Q: What chemical problem does this site pose?

A: The target, a Haloarchaeobius protein annotated as polyketide cyclase / dehydrase and lipid transport, presents greasy side chains on strands, loops and a helix, interspersed with charges. A binder has to cover the former without stranding the latter away from water. Structures and outcomes here are all computed predictions, with no laboratory measurement behind them.

Q: The target sequence is: MNTVSLTRSIDGSADAVRDAVGDLQAFTEAAGFDGVTVEDDVVTITNHVGLLEIQLELVVTRDDPETLVLEQRDGIFESMTTWYTVTGDTESCEVTAETEFALDVAIVGQVLDATVIKRQRSTELTRQLDWLQERFGDGP

The starting binder, our first reference, is: QEEEREREEKRLKKQLALLLYAPKIAYEFMLEDFADAEEDGDDGDGDVDDLLYYYFRTFKKFIKKIKKVIKKLRALQ

Predicted starting complex, target first:
């Protein structure tokens, strides 16, 4: 099991920032995927490798006032879950973005150090947090 | 039998998808790492050589495993 966790201070109310995190289309697009479609609680992500299209389907499994959770339903991971948690007040908040994922044991350690995938997840989450800071401003 | 073959085929296809996606990601990071090495002005030939060696070995490993997975998929045909 591999974990990536990032925390960022945002100069915006927790409620407003949480609403932005809940804008699944825009917030998921902020990560920099080649394509994003949202239908109900299902987020479909596409990335291209030449003419090949790699697809992930994520399902919203928790949508609380502070926390949004998405789980991979179908894709290249053995398992993948992402938590976005917004805590704070009317003045400022902190957003924690965390992904836990597992890769096929037959691939890990022989060919693919999980480092490349962890770096990619960290980049994607950083883009989403940067997007929030661009909309609201850096927190203290 | 047939269900087991179909499950194995699906598993191998997922492995192949990851193995094709990961080199693309690694290539993009390679470009960033080389660009960062130039911009820092701390451009020792040693840093570039270490980056080249790391990525060369990484891509070599991907190719080897991709071939192995393709052979396994053909064997299910």
């Amino acid at each position: 099991m591999n974990t990536v966790s990032l925390t960022r201070s945002i100069d915006g109310s927790a409620d407003a920032v949480r609403d932005a995190v809940g804008d699944l289309q825009a917030f998921t697009e902020a990560a920099g995927f080649d394509g994003v479609t949202v239908e109900d609680d299902v987020v479909t992500i596409t990335n291209h490798v030449g003419l090949l299209e790699i697809q992930l389907e994520l399902v919203v499994t928790r949508d609380d006032p502070e926390t949004l959770v998405l789980e991979q339903r179908d894709g290249i991971f053995e398992s993948m879950t992402t938590w976005y948690t917004v805590t704070g007040d009317t003045e400022s908040c902190e957003v924690t973005a965390e992904t836990e994922f597992a890769l096929d044991v037959a691939i890990v350690g022989q060919v693919l150090d999980a480092t490349v995938i962890k770096r990619q997840r960290s980049t994607e989450l950083t883009r989403q947090l940067d997007w929030l800071q661009e909309r609201f401003g850096d927190g203290p | 039998q047939e269900e087991e073959r179909e499950r194995e085929e699906k598993r191998l296809k997922k492995q192949l998808a990851l193995l094709l996606y990961a080199p693309k990601i690694a290539y993009e990071f390679m470009l960033e790492d080389f660009a960062d090495a130039e911009e820092d002005g701390d451009d020792g030939d040693g840093d570039v050589d270490d980056l080249l060696y790391y990525y060369f070995r990484t891509f070599k490993k991907f190719i080897k495993k991709i071939k192995k997975v393709i052979k396994k998929l053909r064997a299910l045909q």

What happens with proline in place of the binder's Tyr21 and aspartate in place of Lys61?

A: The modelled interface deteriorates sharply. In the reference, Tyr21 rests against the target's Asn47, Val49 and Ile76, while Lys61 only grazes its Gln110. The variant has no reliable placement. Proline removes the ring and can disrupt the first helix, a plausible cause, though the aspartate may contribute.

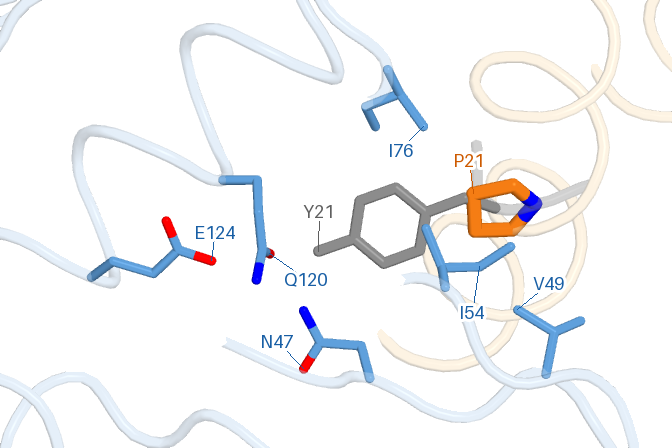
Proline in place of Tyr21, overlaid on the reference pose near Asn47, Val49 and Ile76, with the old side chain gray, the new orange and target residues blue. The close-ups each come from a single predicted structure, whose polar contacts are dashed; the discussion ignores those that don't recur across predictions.

Q: Arginine in place of Asp33, with glutamate in place of Lys61?

A: This is predicted to destabilize the complex. Asp33 forms a salt bridge with the target's Arg119, whereas neither new residue keeps a steady contact. Putting like charges together probably hurts, but the mutations are not separated.

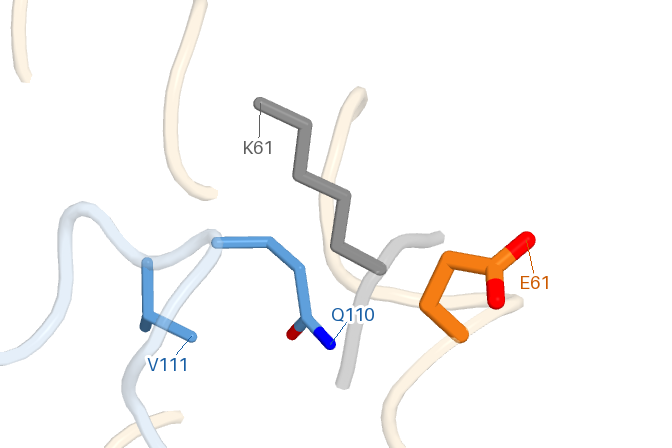
Glutamate in place of Lys61, with the target's Gln110 and Val111.

Q: Methionine in place of Ala17, and aspartate in place of Leu18?

A: A large destabilization is predicted, with no dependable pose. In the reference, Ala17 brushes the target's Ile54 and Ile76, and Leu18 packs against Ile76. Burying a charge there should be costly, and methionine may also crowd the space.

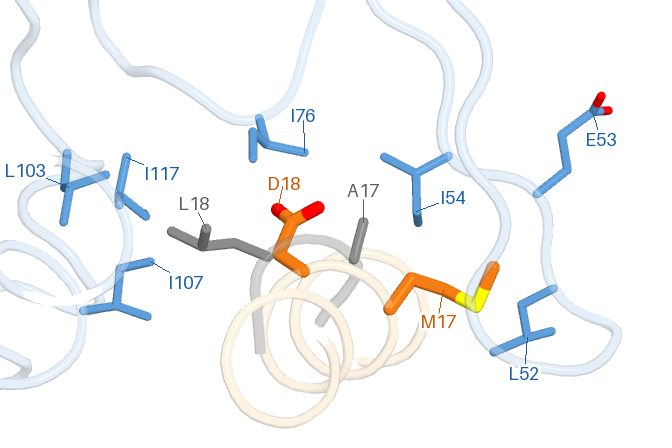
Aspartate in place of Leu18 and methionine in place of Ala17, near the target's Ile54, Ile76 and Leu103.

Q: Histidine in place of Arg11, with glutamine in place of Phe29?

A: The modelled interface holds about level. Arg11's salt bridge to the target's Asp104 dwindles to a faint touch. Phe29 lies against the target's Arg119 and Gln120; glutamine instead meets Val116 and Arg119 and hydrogen-bonds to the Val116 backbone. The binder's Lys24 also gains a salt bridge to Asp34, so gains may offset losses.

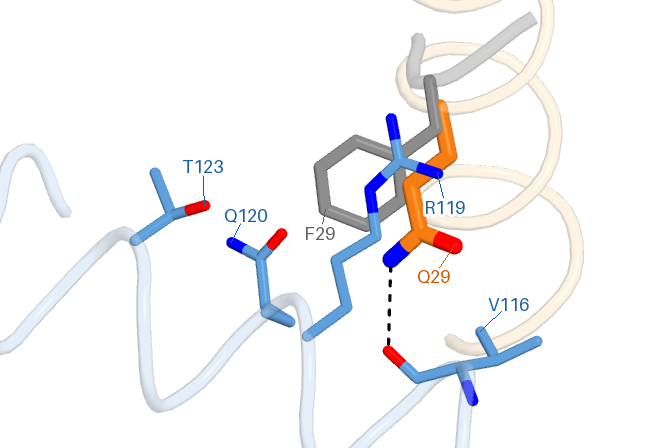
Glutamine in place of Phe29, with the target's Val116, Arg119 and Gln120.

Q: Tyrosine in place of both Lys14 and Asp33?

A: The pair is predicted to destabilize the complex severely, leaving its arrangement uncertain. The original residues form salt bridges with the target's Asp74 and Arg119, respectively. Neutral rings can replace neither charge, although the separate costs are unknown.

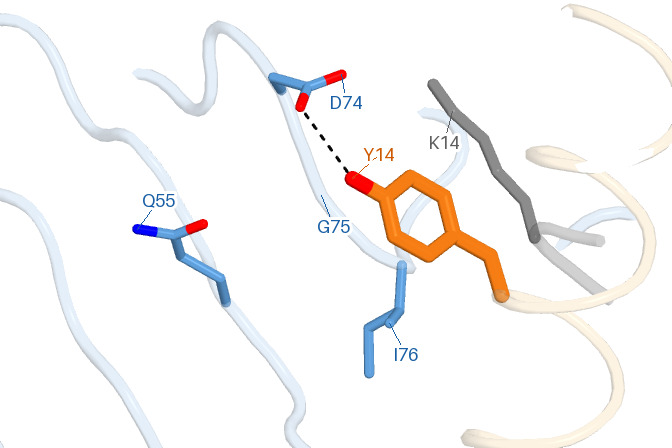
Tyrosine in place of Lys14, near the target's Asp74, Gly75 and Ile76.

Q: Leucine in place of Phe29, alone?

A: The modelled interface deteriorates. Leucine keeps the target's Arg119 and trades Gln120 for Val116. A flat ring may cover this helix surface better than a branched hydrocarbon does.

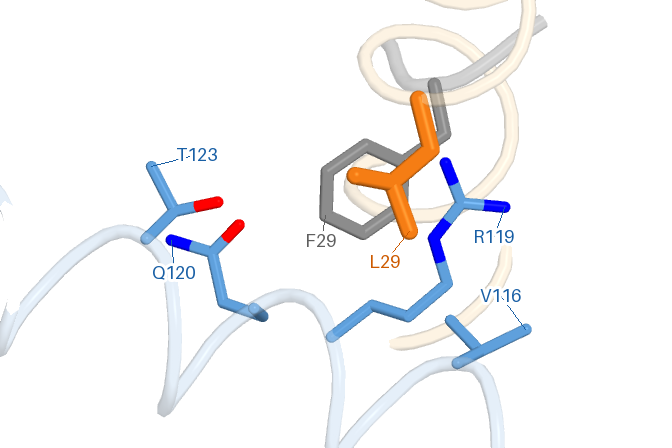
Leucine in place of Phe29, beside the target's Val116, Arg119 and Gln120.

Q: Valine in place of Ala22, and isoleucine in place of Thr58?

A: Together they are predicted to stabilize the complex, and this variant becomes the reference. Alanine scarcely reaches the target's Val116, whereas valine packs against both Val116 and Ile117. Ile58 skims Val116, where threonine has no lasting contact. The binder's Ala17 and Tyr21 also settle against Ile54, and Phe29 against Val116. Fuller hydrophobic packing is the likely reason, with credit belonging to the pair.

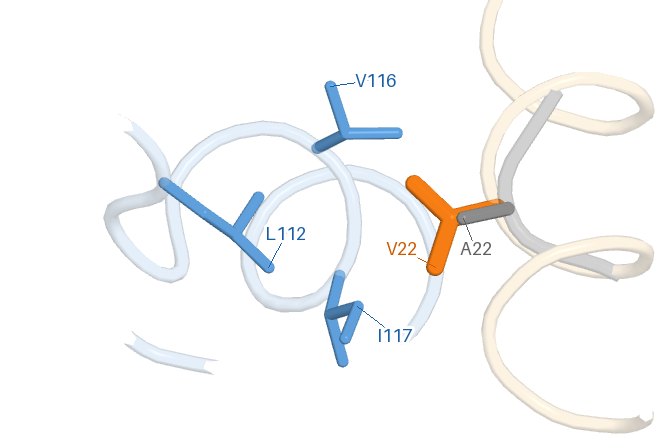
Valine in place of Ala22, with the target's Leu112, Val116 and Ile117.

Q: Arginine in place of Leu20?

A: The predicted stability hardly moves, so the reference stays. Leucine lightly touches the target's Val49 and Leu52; arginine lies against Leu52, presumably using its hydrocarbon stem. The binder's Lys65 gains a hydrogen bond to Gln110, but Ala17 and Tyr21 lose some packing.

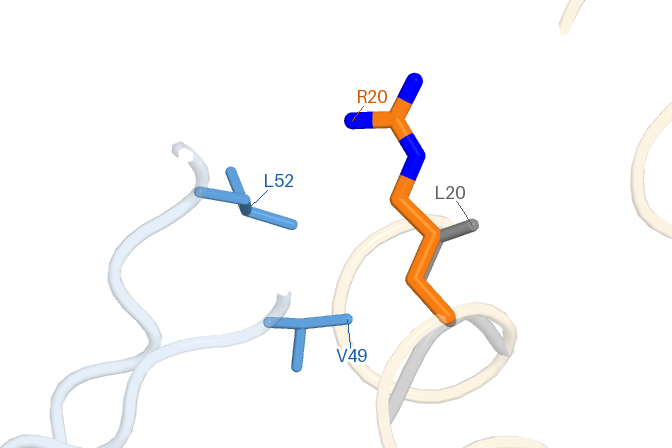
Arginine in place of Leu20, near the target's Val49 and Leu52.

Q: Alanine in place of Gln15, with isoleucine in place of Phe29?

A: These mutations are predicted to destabilize the complex. Alanine retains the target's Ile107 but loses glutamine's hydrogen bond to Asp104. Isoleucine reaches only Arg119, where phenylalanine also covers Val116 and Gln120, and the salt bridge from the binder's Glu32 to Arg119 disappears. Either mutation could be responsible.

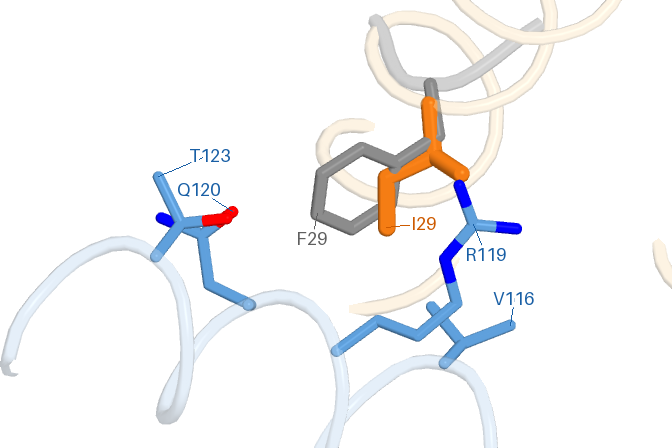
Isoleucine in place of Phe29, with the target's Val116, Arg119 and Gln120.

Q: Methionine in place of Lys14, and serine in place of Tyr54?

A: The modelled interface worsens. In this reference Lys14 merely brushes the target's Gly75 and Ile76, as does methionine. Serine gives up tyrosine's glancing contact with Thr115, and the binder's Tyr21 loses Asn47. Such small shifts offer no clear explanation.

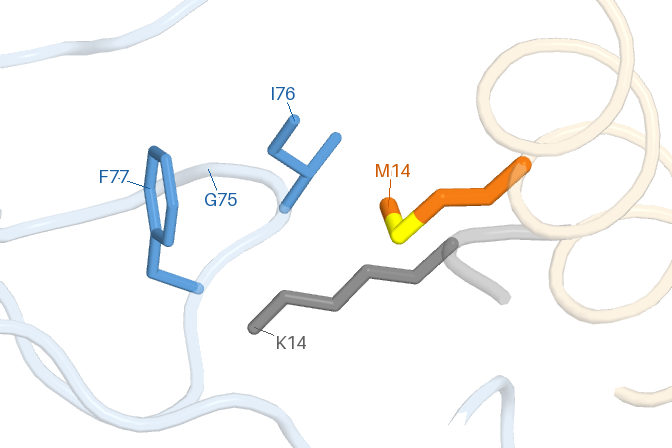
Methionine in place of Lys14, near the target's Gly75 and Ile76.

Q: Methionine in place of Phe29?

A: Destabilization is predicted. Both side chains meet the target's Val116, Arg119 and Gln120, so the contacts do not explain it. Perhaps the rigid ring fits more closely than a flexible chain, though the earlier glutamine variant suggests that a ring is not the only option.

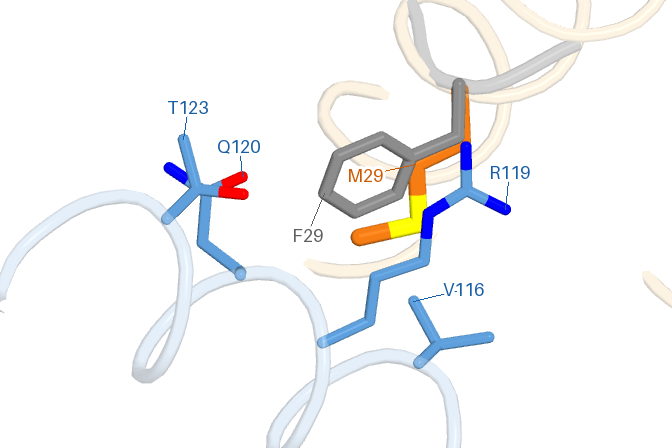
Methionine in place of Phe29, against the target's Val116, Arg119 and Gln120.

Q: Tyrosine in place of Ile25, with glutamate in place of Asp33?

A: Here the modelled interface deteriorates. Isoleucine touches the target's Val116 and Gln120, tyrosine only Gln120, while glutamate preserves the Arg119 salt bridge. The binder's Lys24 loses its hydrogen bond to the His48 backbone, and packing around Tyr21 rearranges. The bulky ring may displace its neighbours, but its effect is not isolated.

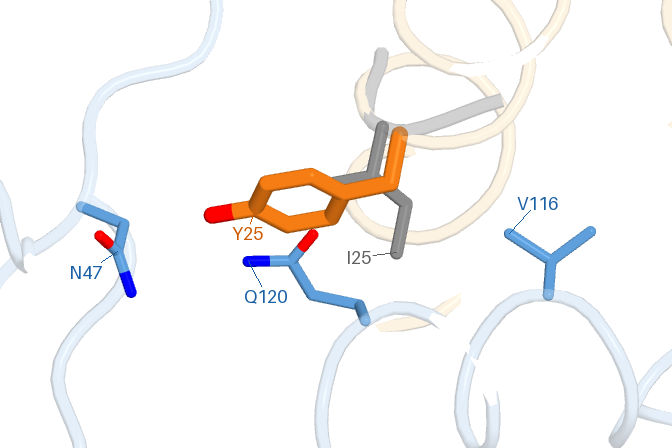
Tyrosine in place of Ile25, with the target's Asn47, Val116 and Gln120.

Q: Arginine in place of Lys61?

A: Essentially no change is predicted, and lysine stays. It leans on the target's Val111, while arginine finds no steady partner, suggesting that this contact contributes little.

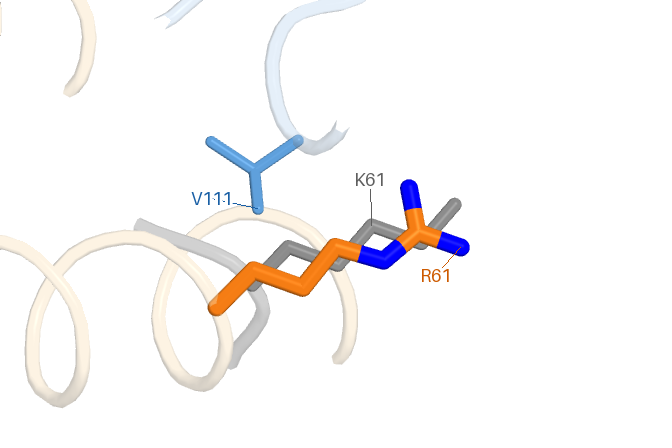
Arginine in place of Lys61, near the target's Val111.

Q: Glycine in place of Lys65?

A: The modelled interface improves, making this the new reference. Lysine only skims the target's Ala106 and Ile107, glycine makes no lasting contact, and the binder's Leu18 loses Leu103. The contacts do not account for the gain; removing a long charged chain may give the target's loop more room.

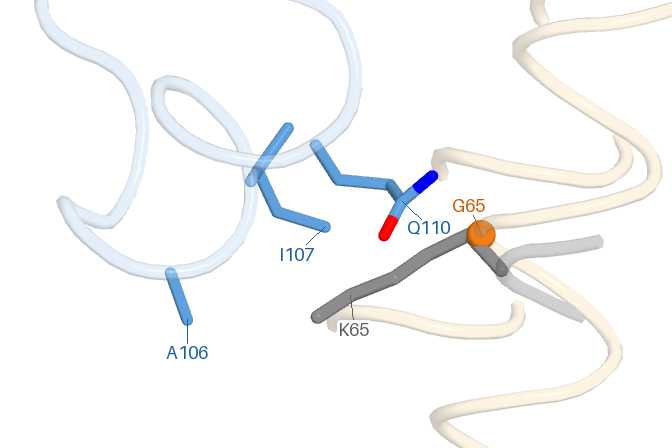
Glycine in place of Lys65, near the target's Ala106, Ile107 and Gln110.

Q: Glutamate in place of Lys13?

A: The modelled interface is about the same, and the mutation is not kept. Neither residue steadily touches the target, which probably explains why reversing the charge matters so little.

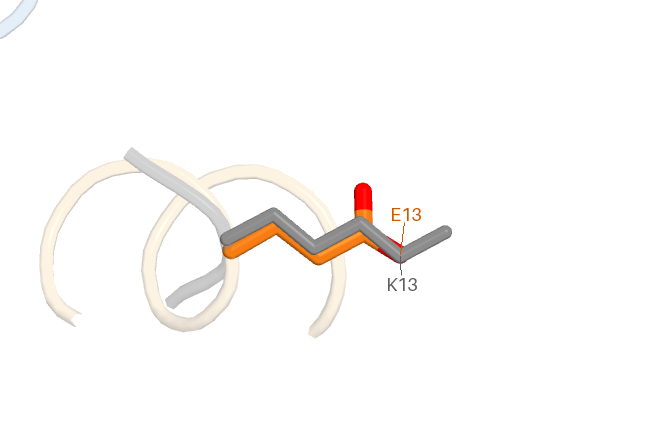
Glutamate in place of Lys13, with no target residue close enough to draw.

Q: Serine in place of Pro23, and leucine in place of Phe62?

A: This combination is predicted to stabilize the complex and is carried forward. Neither proline nor serine engages the target. Phe62 packs against the target's Val111, whereas leucine just reaches Leu112. The binder's Leu18 regains Leu103, and Gln15 now hydrogen-bonds to the backbone of Asp104. Removing proline may relax the first helix, or leucine may ease its seating.

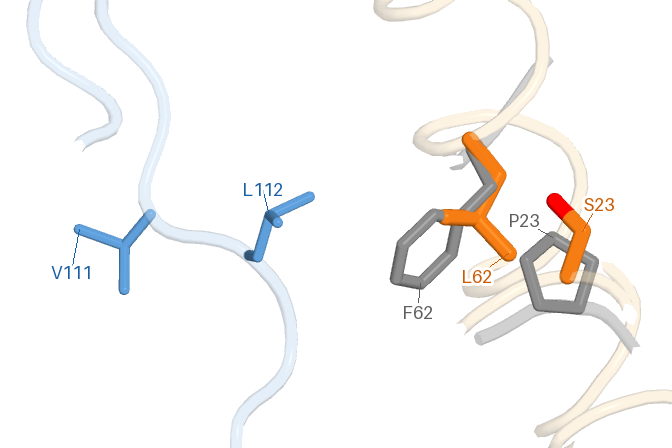
Leucine in place of Phe62 and serine in place of Pro23, with the target's Val111 and Leu112.

Q: Which design is best overall?

A: That last variant, carrying Val22, Ser23, Ile58, Leu62 and Gly65. Its modelled interface is well defined and greatly improved over the start. Its sequence is: QEEEREREEKRLKKQLALLLYVSKIAYEFMLEDFADAEEDGDDGDGDVDDLLYYYFRIFKKLIKGIKKVIKKLRALQ

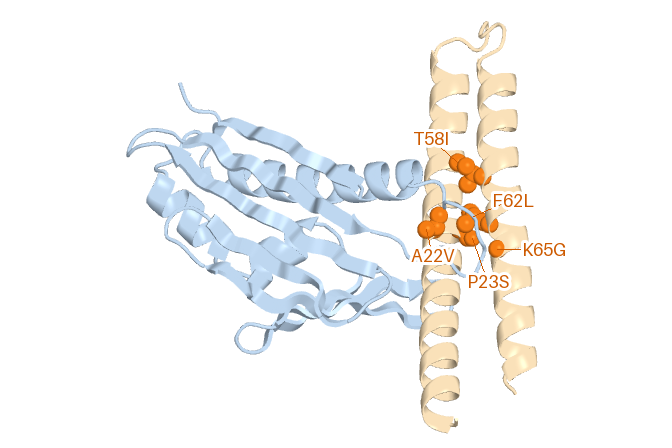
The final complex, with the target pale blue, the binder pale orange and side chains that differ from the start as orange spheres.

Q: What does this target want from a binder?

A: The predictions favor a first helix with a closely fitted hydrophobic face. Leu18 meets the target's Ile76, Leu103 and Leu112; a small Ala17 and aromatic Tyr21 cover its Ile54; and the branched Val22 and Ile25 sit against its helix around Val116. At binder position 29, phenylalanine is preferred to leucine or methionine.

Around that core, they favor complementary polar groups: Lys14 and Lys24 facing the target's Asp74 and Asp34, Glu32 and Asp33 facing its Arg119, and Gln15 bonding to its Asp104 backbone. The second helix contributes Lys68 and Lys72 against the target's Val108 and Ile107, and does better with glycine than lysine at position 65.

They argue against proline or buried charge in the hydrophobic face, a bulky ring at position 25, and loss of the acid at position 33, although each of those warnings comes from paired mutations.